Interviewer: The binder covers a mostly helical surface of a DUF86 domain-containing protein from Limnospira. The target sequence is: MAKDKQALIDILKAIQQIISYVEDIKKEDLQQDDEKQAAILYRIIIVGEATKRLSPEFRQQYPMIPWREMAGLRDVAWH

The starting nanobody is: QVQLVESGGGLVQAGGSLRLSCAVSGRTFPLYATGWFRQAPGKEREFVAGISITGHSTYVADSAKGRFTISRDNAKNSVYLQMDSLKPEDTALYYCAALFLSLFGFSRREEEYDYWGQGTQVTVSS

Co-folded model of the target and the binder:
Amino acid sequence: MAKDKQALIDILKAIQQIISYVEDIKKEDLQQDDEKQAAILYRIIIVGEATKRLSPEFRQQYPMIPWREMAGLRDVAWH
Amino acid sequence: QVQLVESGGGLVQAGGSLRLSCAVSGRTFPLYATGWFRQAPGKEREFVAGISITGHSTYVADSAKGRFTISRDNAKNSVYLQMDSLKPEDTALYYCAALFLSLFGFSRREEEYDYWGQGTQVTVSS
């Protein structure tokens, strides 16, 4: 439970940061912005890593959340 | 600039197979879901199959279920539509489309997709 709380905090922070990076920018402009791309990808990796730290018991309490997709975000490669 | 290029279309006899490819080129941000759509002459474009960013979630429309398989190879930055047991009704122009920042899925609605390829023709003869 204590580990689950910290992992959840890390996830929520990372998601909030991703939202902040994209809320005022057009998707075309994002494709040209290497710094924002890197910042978003870093937070995506944090989401994936932190999701893997959540206990199976915690994840079972919220079956509507796509935990497998979230954990898989770490494995998304970038060229 | 993001470009989507479909390939693998052609003329095939009923019962045959084709594999369509959708390659994303240019400066590519890897966080995109992909949808395949098709448009037969005189008909509206329809959703055929979708795949999430990770490839863990997929969907194939009922008209193609059991015959079409969608997959992705992130190392090649490509998405594939394997089409088996083809029927004349599958004849259409097939488009791939990319939906950026759809972290957890894809959409069946064409208006939600950000980038589109020019399409590849699939013709199935009887």
């Amino acid at each position: 439970m204590a580990k689950d709380k910290q992992a959840l905090i890390d996830i929520l922070k990372a998601i909030q940061q991703i939202i902040s990076y994209v809320e005022d920018i057009k998707k075309e402009d994002l494709q040209q912005d290497d710094e924002k791309q890197a910042a978003i990808l870093y937070r995506i990796i944090i989401v994936g890593e932190a999701t893997k730290r959540l206990s199976p018991e915690f994840r079972q309490q919220y079956p509507m959340i796509p935990w497998r997709e979230m954990a898989g975000l770490r494995d998304v490669a970038w060229h | 600039q993001v470009q989507l290029v479909e390939s693998g279309g052609g003329l095939v006899q009923a019962g045959g197979s084709l594999r369509l490819s959708c390659a994303v080129s240019g400066r590519t941000f890897p966080l995109y879901a992909t949808g395949w759509f098709r448009q037969a002459p005189g008909k509206e474009r329809e959703f055929v199959a979708g795949i999430s960013i990770t490839g863990h979630s997929t969907y194939v429309a009922d008209s193609a279920k059991g015959r079409f398989t969608i997959s992705r190879d992130n190392a090649k930055n490509s998405v594939y539509l394997q089409m088996d047991s083809l029927k004349p009704e599958d004849t259409a122009l097939y488009y791939c489309a990319a939906l950026f920042l759809s972290l957890f899925g894809f959409s069946r609605r064409e208006e939600e997709y950000d980038y589109w390829g020019q399409g590849t023709q699939v013709t199935v003869s009887s």

What is that surface like?

Designer: It has a hydrophobic middle, including target L41, I44, L73 and V76, with K27 and Q31 to one side and E69 to the other. Numbering is sequential along each chain, with no antibody scheme. All structures and binding effects here are predictions, not measurements. Each step changes the best design so far, called the reference.

Interviewer: Take R27N+F29N+T54I. In CDR1, R27 grazes target Q31 and Q32, while F29 packs against target Q37, I40 and L41 and bonds to Q31 through its backbone. T54 in CDR2 hydrogen-bonds to target E69 and touches G72, L73 and V76. Is the predicted association less stable?

Designer: Yes, less stable, and no reliable pose emerges. Losing a buried ring or a bonding hydroxyl could each explain it.

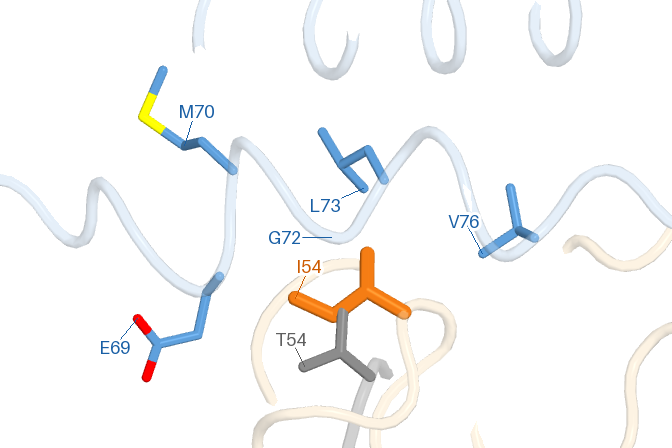
T54I beside target E69, G72, L73 and V76, with the old side chain gray, the new one orange and target residues blue. Dashes in these pictures mark polar contacts in a single prediction; the text counts only contacts that most of the models share.

Interviewer: F100R+F104Y alters CDR3. F100 rests on target K27 and Q31, with a backbone bond to K27, and F104 rests on target P66 and M70. Is this a predicted improvement?

Designer: No, a step backward, with the placement uncertain. Arginine may be repelled by target K27, and tyrosine brings a hydroxyl to a nonpolar patch.

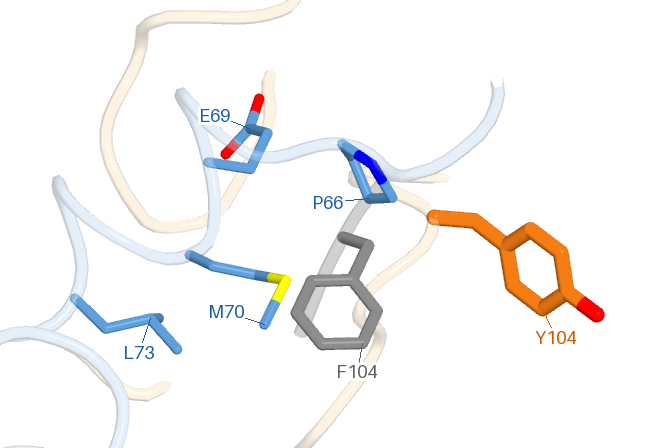
F104Y, laid onto the earlier pose, near target P66, E69, M70 and L73.

Interviewer: Consider T54N+F104R, again at the hydroxyl bonded to target E69 and the ring on target P66 and M70. Does it raise, lower or preserve predicted binding?

Designer: It lowers it, and the model finds no convincing fit. Burying a charge at binder position 104 is probably costly, and asparagine may not reproduce threonine's bonding geometry.

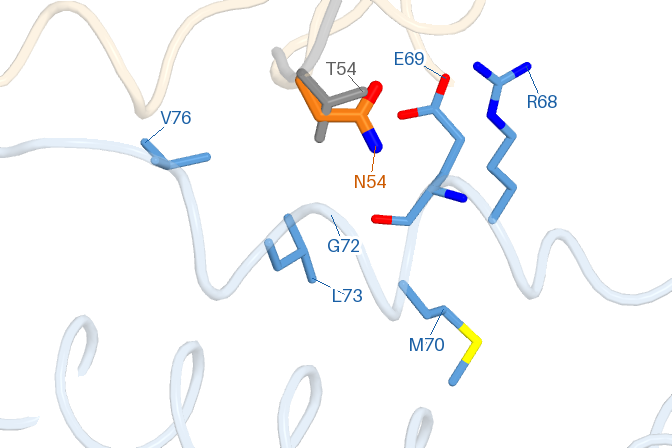
T54N, laid onto the earlier pose, near target E69, G72, L73 and V76.

Interviewer: In F100A+D114N, both old CDR3 residues meet target K27, F100 by packing and D114 through a salt bridge. Does the variant gain or lose predicted affinity?

Designer: It loses affinity and has no dependable pose. Alanine offers little surface and asparagine no charge, so both holds on that lysine probably weaken.

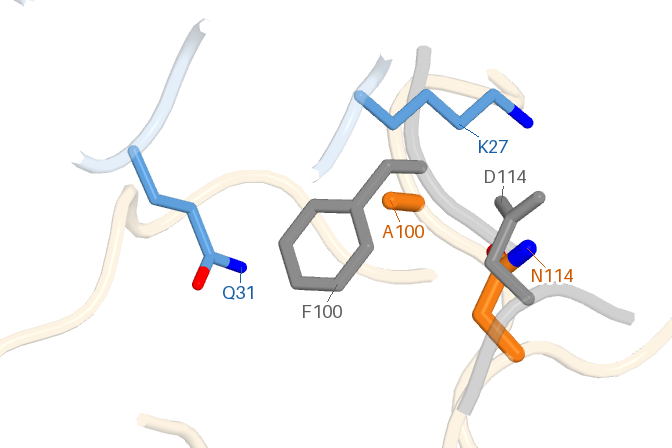
F100A+D114N beside target K27 and Q31.

Interviewer: With L31M+Y115V, CDR1's L31 lies against target L41 and I44, while CDR3's Y115 only brushes target K27, E28 and Q31. Is modelled binding tighter or looser?

Designer: Neither; it binds about as well, and the reference stays. M31 keeps the leucine's partners and reaches target V76 and A77, while V115 makes no lasting contact. The patch seems to accept another flexible hydrophobic residue, but extra contacts need not bring a gain.

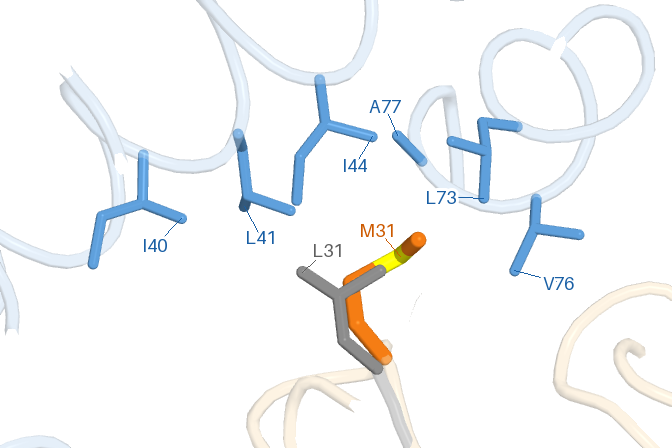
L31M among target L41, I44, V76 and A77.

Interviewer: Next is T28N+S57A+L99R. T28 in CDR1 skims target Q31, and L99 in CDR3 skims target K27. S57 in CDR2 bonds to target E69 through both backbone and side chain. Does the computed association weaken?

Designer: Yes, it becomes less stable, with no trustworthy pose. Alanine lacks the hydroxyl for target E69, and arginine puts positive charge near target K27; either might be responsible.

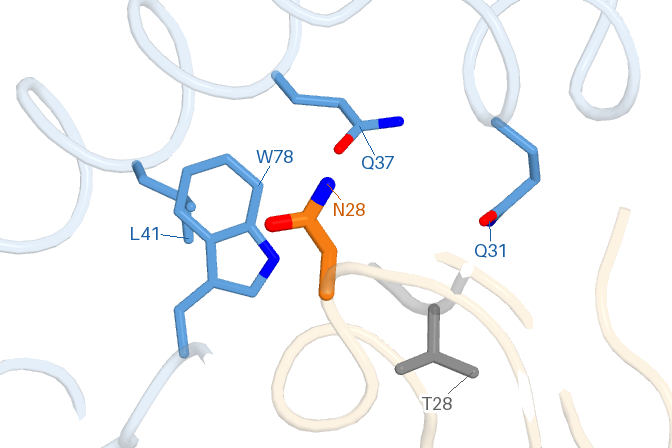
T28N, laid onto the earlier pose, near target Q31, Q37 and L41.

Interviewer: T34M+F104L pairs a CDR1 residue that has no steady target contact with the ring on target P66 and M70. Is it expected to improve on the reference?

Designer: No, it is predicted to be worse, and its position on the target is unresolved. Methionine might disturb the loops from within, or leucine might fit less well here; contacts cannot settle which.

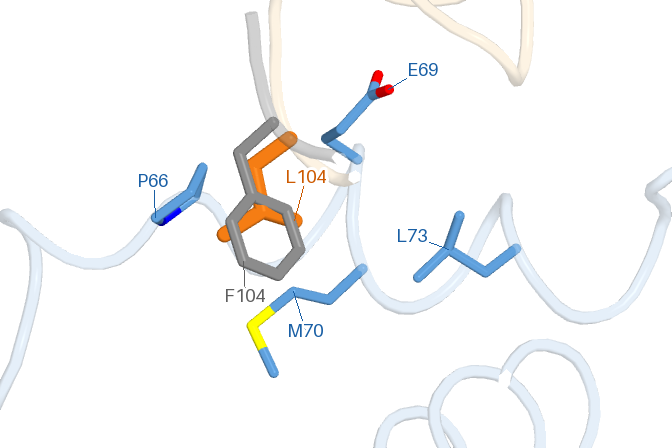
F104L near target P66, E69, M70 and L73.

Interviewer: Consider P30Y+S52N+I53M. CDR1's P30 touches target L41 and V76. In CDR2, S52 hydrogen-bonds to target E69 and I53 touches target V76. What happens to predicted binding?

Designer: It falls, and no clear pose remains. Tyrosine may be too bulky for the proline's space, and asparagine may disrupt the bonding around target E69.

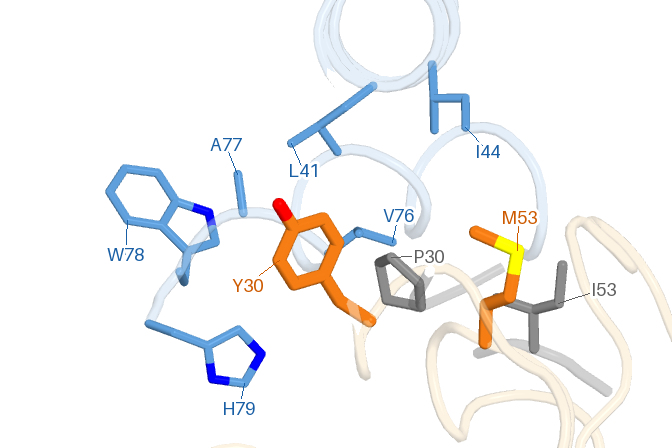
P30Y+I53M near target L41, I44, V76 and A77.

Interviewer: For T28F+H56F, T28 has only its light touch on target Q31, and CDR2's H56 leans on target R68. Is predicted affinity gained or lost?

Designer: It gains a great deal, and this becomes the reference. F28 packs against target D34, Q37 and A38, and F56 spreads across target R68, E69 and G72. Binder framework residue N74 gains a bond to the backbone of target V76, while binder F29 leaves target Q37 and I40. The rings probably help by covering helix surface at opposite edges of the site, though their shares cannot be separated.

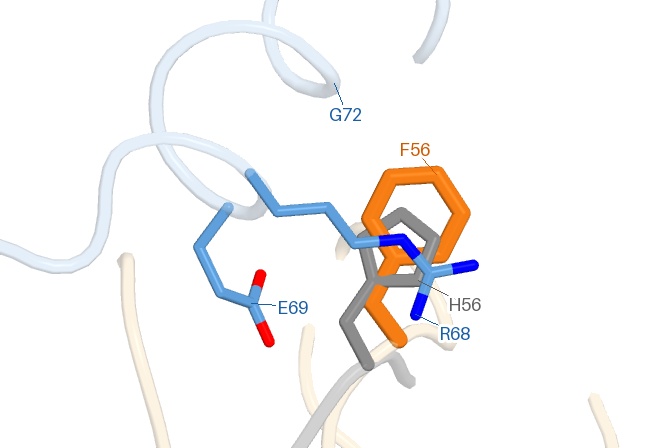
H56F beside target R68, E69 and G72.

Interviewer: Now P30I+F56D+F100K. In this reference, P30 touches target V76 and A77, F56 covers target R68, E69 and G72, and F100 lies on target K27, L30 and Q31. Is the modelled grip tighter or looser?

Designer: Far looser, with no credible pose. Aspartate near target E69 and lysine near target K27 each replace a ring with a potentially repelling charge, and isoleucine may crowd its neighbors.

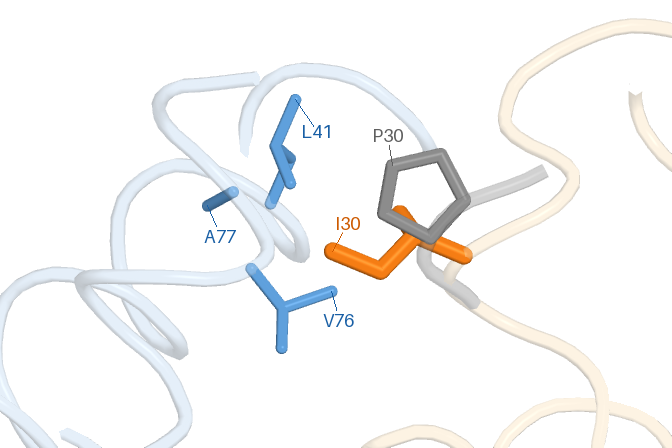
P30I near target L41, V76 and A77.

Interviewer: In R27G+L101Q+D114R, R27 now forms a salt bridge with target D34, and D114 forms one with target K27. CDR3's L101 lightly touches target V22, L30, I40 and I44. Is the predicted complex less stable?

Designer: Yes, much less, and its arrangement is uncertain. Neither salt bridge can survive these changes, and glutamine probably suits that hydrophobic pocket poorly.

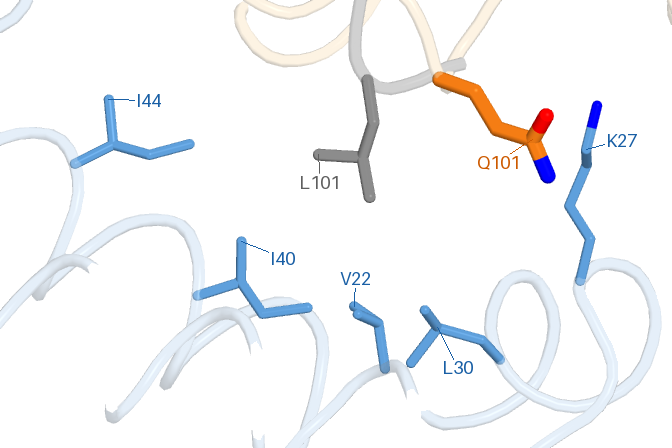
L101Q, laid onto the earlier pose, near target V22, L30, I40 and I44.

Interviewer: What about T54R+F100Y? T54 bonds to target E69 and nestles against G72 and L73, and F100 covers target K27, L30 and Q31. Is it a predicted advance?

Designer: No, a large setback, without a settled pose. Arginine could in principle pair with target E69, but may not fit the threonine's niche. The tyrosine's added hydroxyl could also contribute.

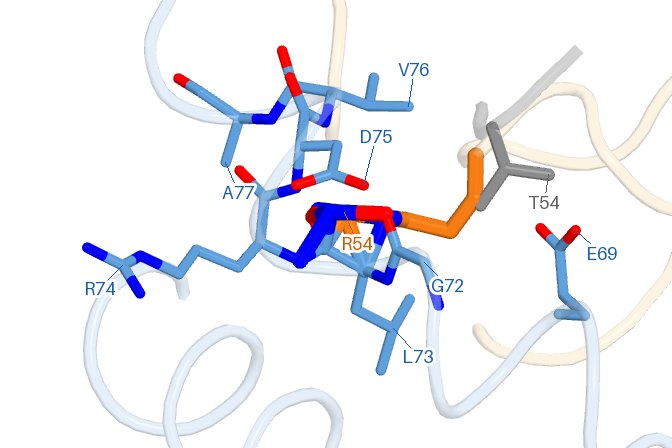
T54R near target E69, G72, L73 and V76.

Interviewer: Consider F28M+Y32Q+F56N. F28 lies on target D34, Q37 and A38, CDR1's Y32 grazes target Q31 and Q37, and F56 lies on target R68, E69 and G72. Which way does predicted binding move?

Designer: Sharply down, and the binder cannot be placed with confidence. Three aromatic side chains go at once, probably taking their broad packing surfaces with them.

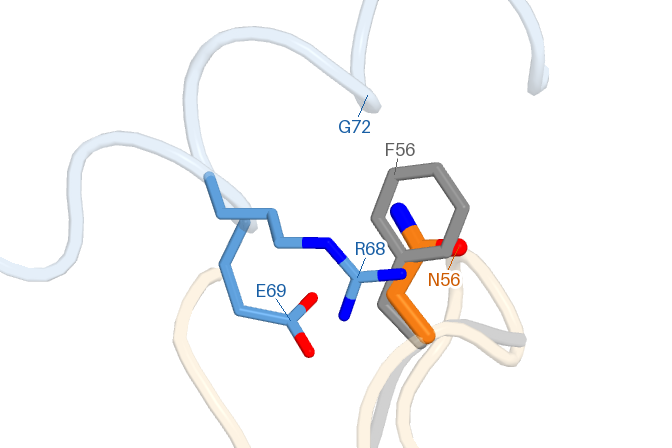
F56N beside target R68, E69 and G72.

Interviewer: F28G+L31F+I53M changes the ring on target D34, Q37 and A38, along with L31, now on target Q37 and L41, and I53, now on target L73. Does computed affinity rise or fall?

Designer: It falls greatly. G28 only brushes target Q31, and binder R27 loses its salt bridge to target D34. F31 reaches target L41, I44, V76 and A77, M53 touches target V76, and binder F29 regains its starting contacts with target Q37 and I40. That central packing apparently cannot make up for what is lost at the edge.

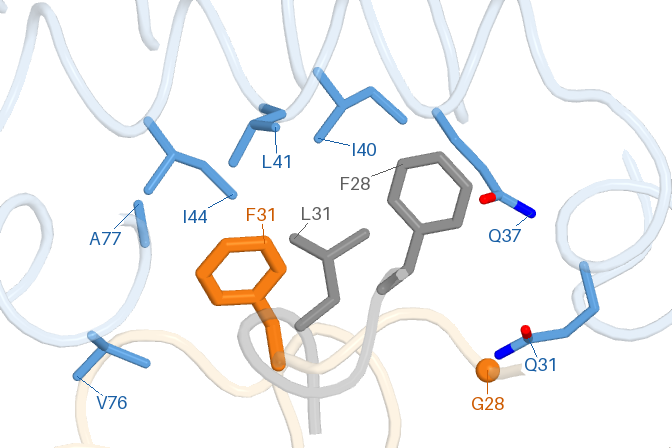
L31F+F28G near target Q31, Q37, L41, I44 and V76.

Interviewer: In F28T+P30S+S57T, F28 has those same partners, P30 touches target V76 and A77, and S57 bonds to target E69. Is the variant expected to bind more tightly or more loosely?

Designer: Much more loosely. T28 retains only target Q37, S30 only target V76, and binder N74 loses its bond to the target backbone. T57 keeps the bonds to target E69, so reduced CDR1 packing is the likelier cause.

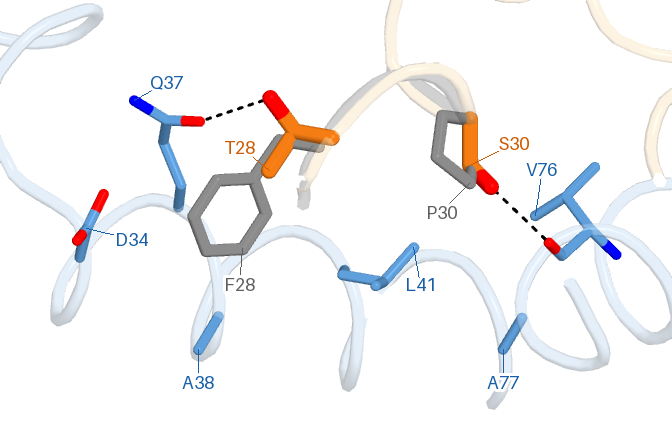
F28T+P30S near target D34, Q37, A38 and V76.

Interviewer: Take L31I+T54I+F56P. L31 sits on target Q37 and L41, T54 bonds to target E69, and F56 spans target R68, E69 and G72. Does the modelled association lose stability?

Designer: Yes, a great deal, and the binder shifts. I31 adds target I44, I54 moves to target I15, and P56 meets target P66 and E69. Binder S52 loses its bond to target E69, as does the S57 backbone. Removing a hydroxyl and constraining the loop with proline probably unseats CDR2.

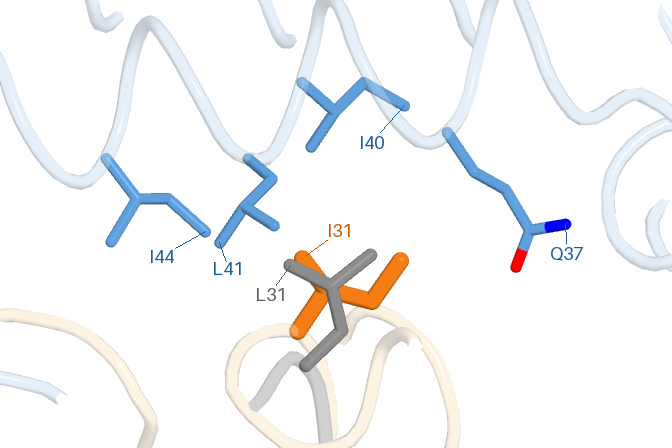
L31I among target Q37, I40, L41 and I44.

Interviewer: L103I+F104L changes CDR3 neighbors. L103 touches target I44, and F104 touches target P66, M70 and L73. Is this a predicted improvement?

Designer: Yes, and it becomes the reference. I103 contacts target I44 and L73, L104 contacts target E69 and M70, and binder Q1 gains a backbone-to-backbone bond with target Q31. The pair may fit the hydrophobic surface better together. F104L fared worse alongside T34M in the starting design, so its effect may depend on its company.

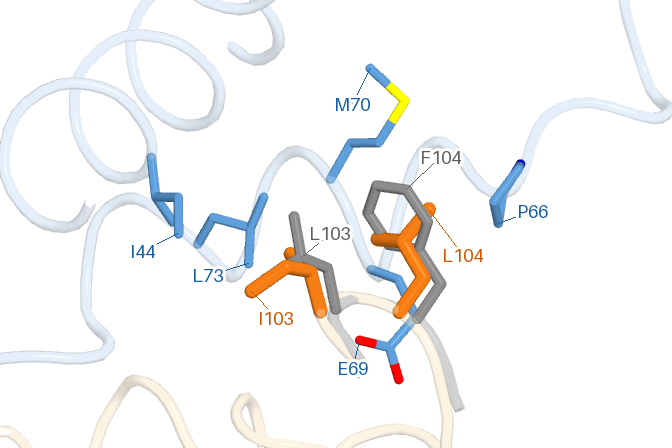
L103I+F104L near target I44, E69, M70 and L73.

Interviewer: Consider S57T+S107G. S57 bonds to target E69, and CDR3's S107 has no persistent target contact. Is predicted binding raised, lowered or preserved?

Designer: Preserved, so the reference is unchanged. T57 keeps the bonds and also packs against target E69, while binder L104 loses that contact. G107 stays clear of the target. Retaining the hydroxyl probably explains the tolerance.

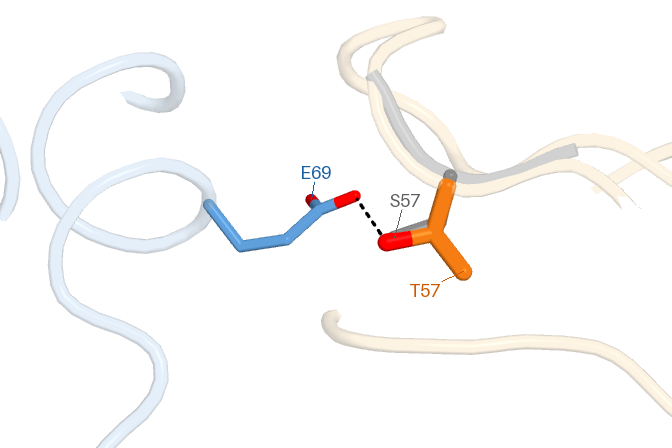
S57T beside target E69.

Interviewer: With P30A+L99E+Y115S, P30 touches target V76 and A77, L99 grazes target K27, and Y115 now packs against and bonds to target Q31. Does it gain or lose predicted affinity?

Designer: It gains, and these changes are kept. A30 still touches target V76, while E99 and S115 make no steady contact. Binder Y32 and D114 now hydrogen-bond to target Q31, perhaps using room the tyrosine vacates. Glutamate may also suit the positive charge near target K27, but the contacts do not single out a cause.

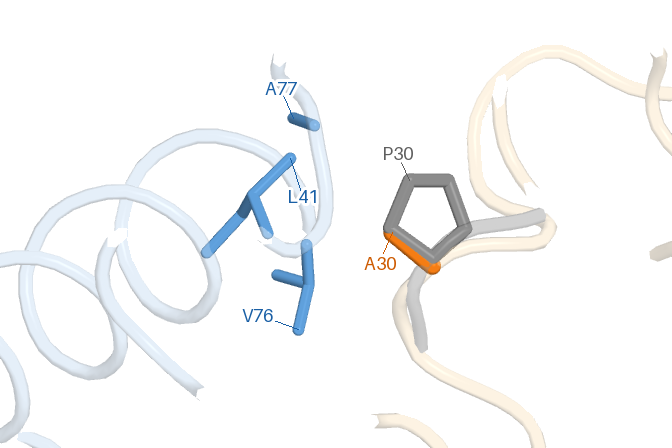
P30A near target L41, V76 and A77.

Interviewer: Which design is best overall?

Designer: That last one, carrying T28F+P30A+H56F+L99E+L103I+F104L+Y115S. It is predicted to bind far better than the start, with a confidently modelled interface. Its sequence is: QVQLVESGGGLVQAGGSLRLSCAVSGRFFALYATGWFRQAPGKEREFVAGISITGFSTYVADSAKGRFTISRDNAKNSVYLQMDSLKPEDTALYYCAAEFLSILGFSRREEEYDSWGQGTQVTVSS

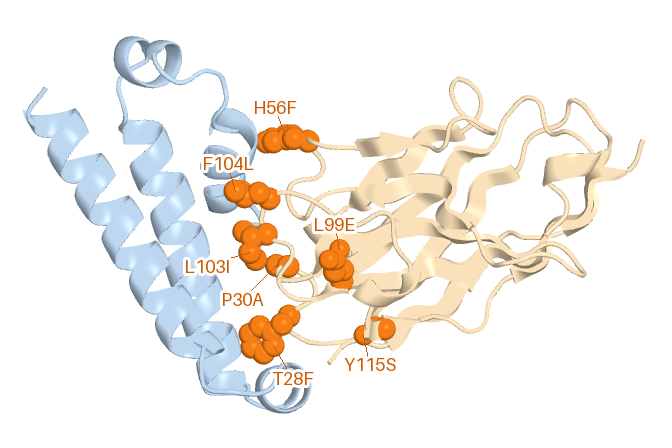
The whole final complex, with the target pale blue, the binder pale orange and side chains that differ from the start as orange spheres.

Interviewer: What does this target want from a binder?

Designer: The predictions favor phenylalanine at binder positions 28 and 56, covering target D34, Q37 and A38 at one edge and R68, E69 and G72 at the other. In between, they favor hydrophobic side chains: binder L31 on target L41, I103 on target I44 and L73, L104 on target M70, and something compact and nonpolar at binder position 30 against target V76.

They also favor small hydroxyl-bearing residues at binder positions 52, 54 and 57 around target E69, and complementary charges, with binder R27 facing target D34 and binder D114 facing target K27, beside the ring of binder F100.

They disfavor removing the edge rings, replacing binder T54 or F100, enlarging binder position 30, and putting like charges near target K27 or E69. Every step combines changes, so these preferences remain inferences about individual positions.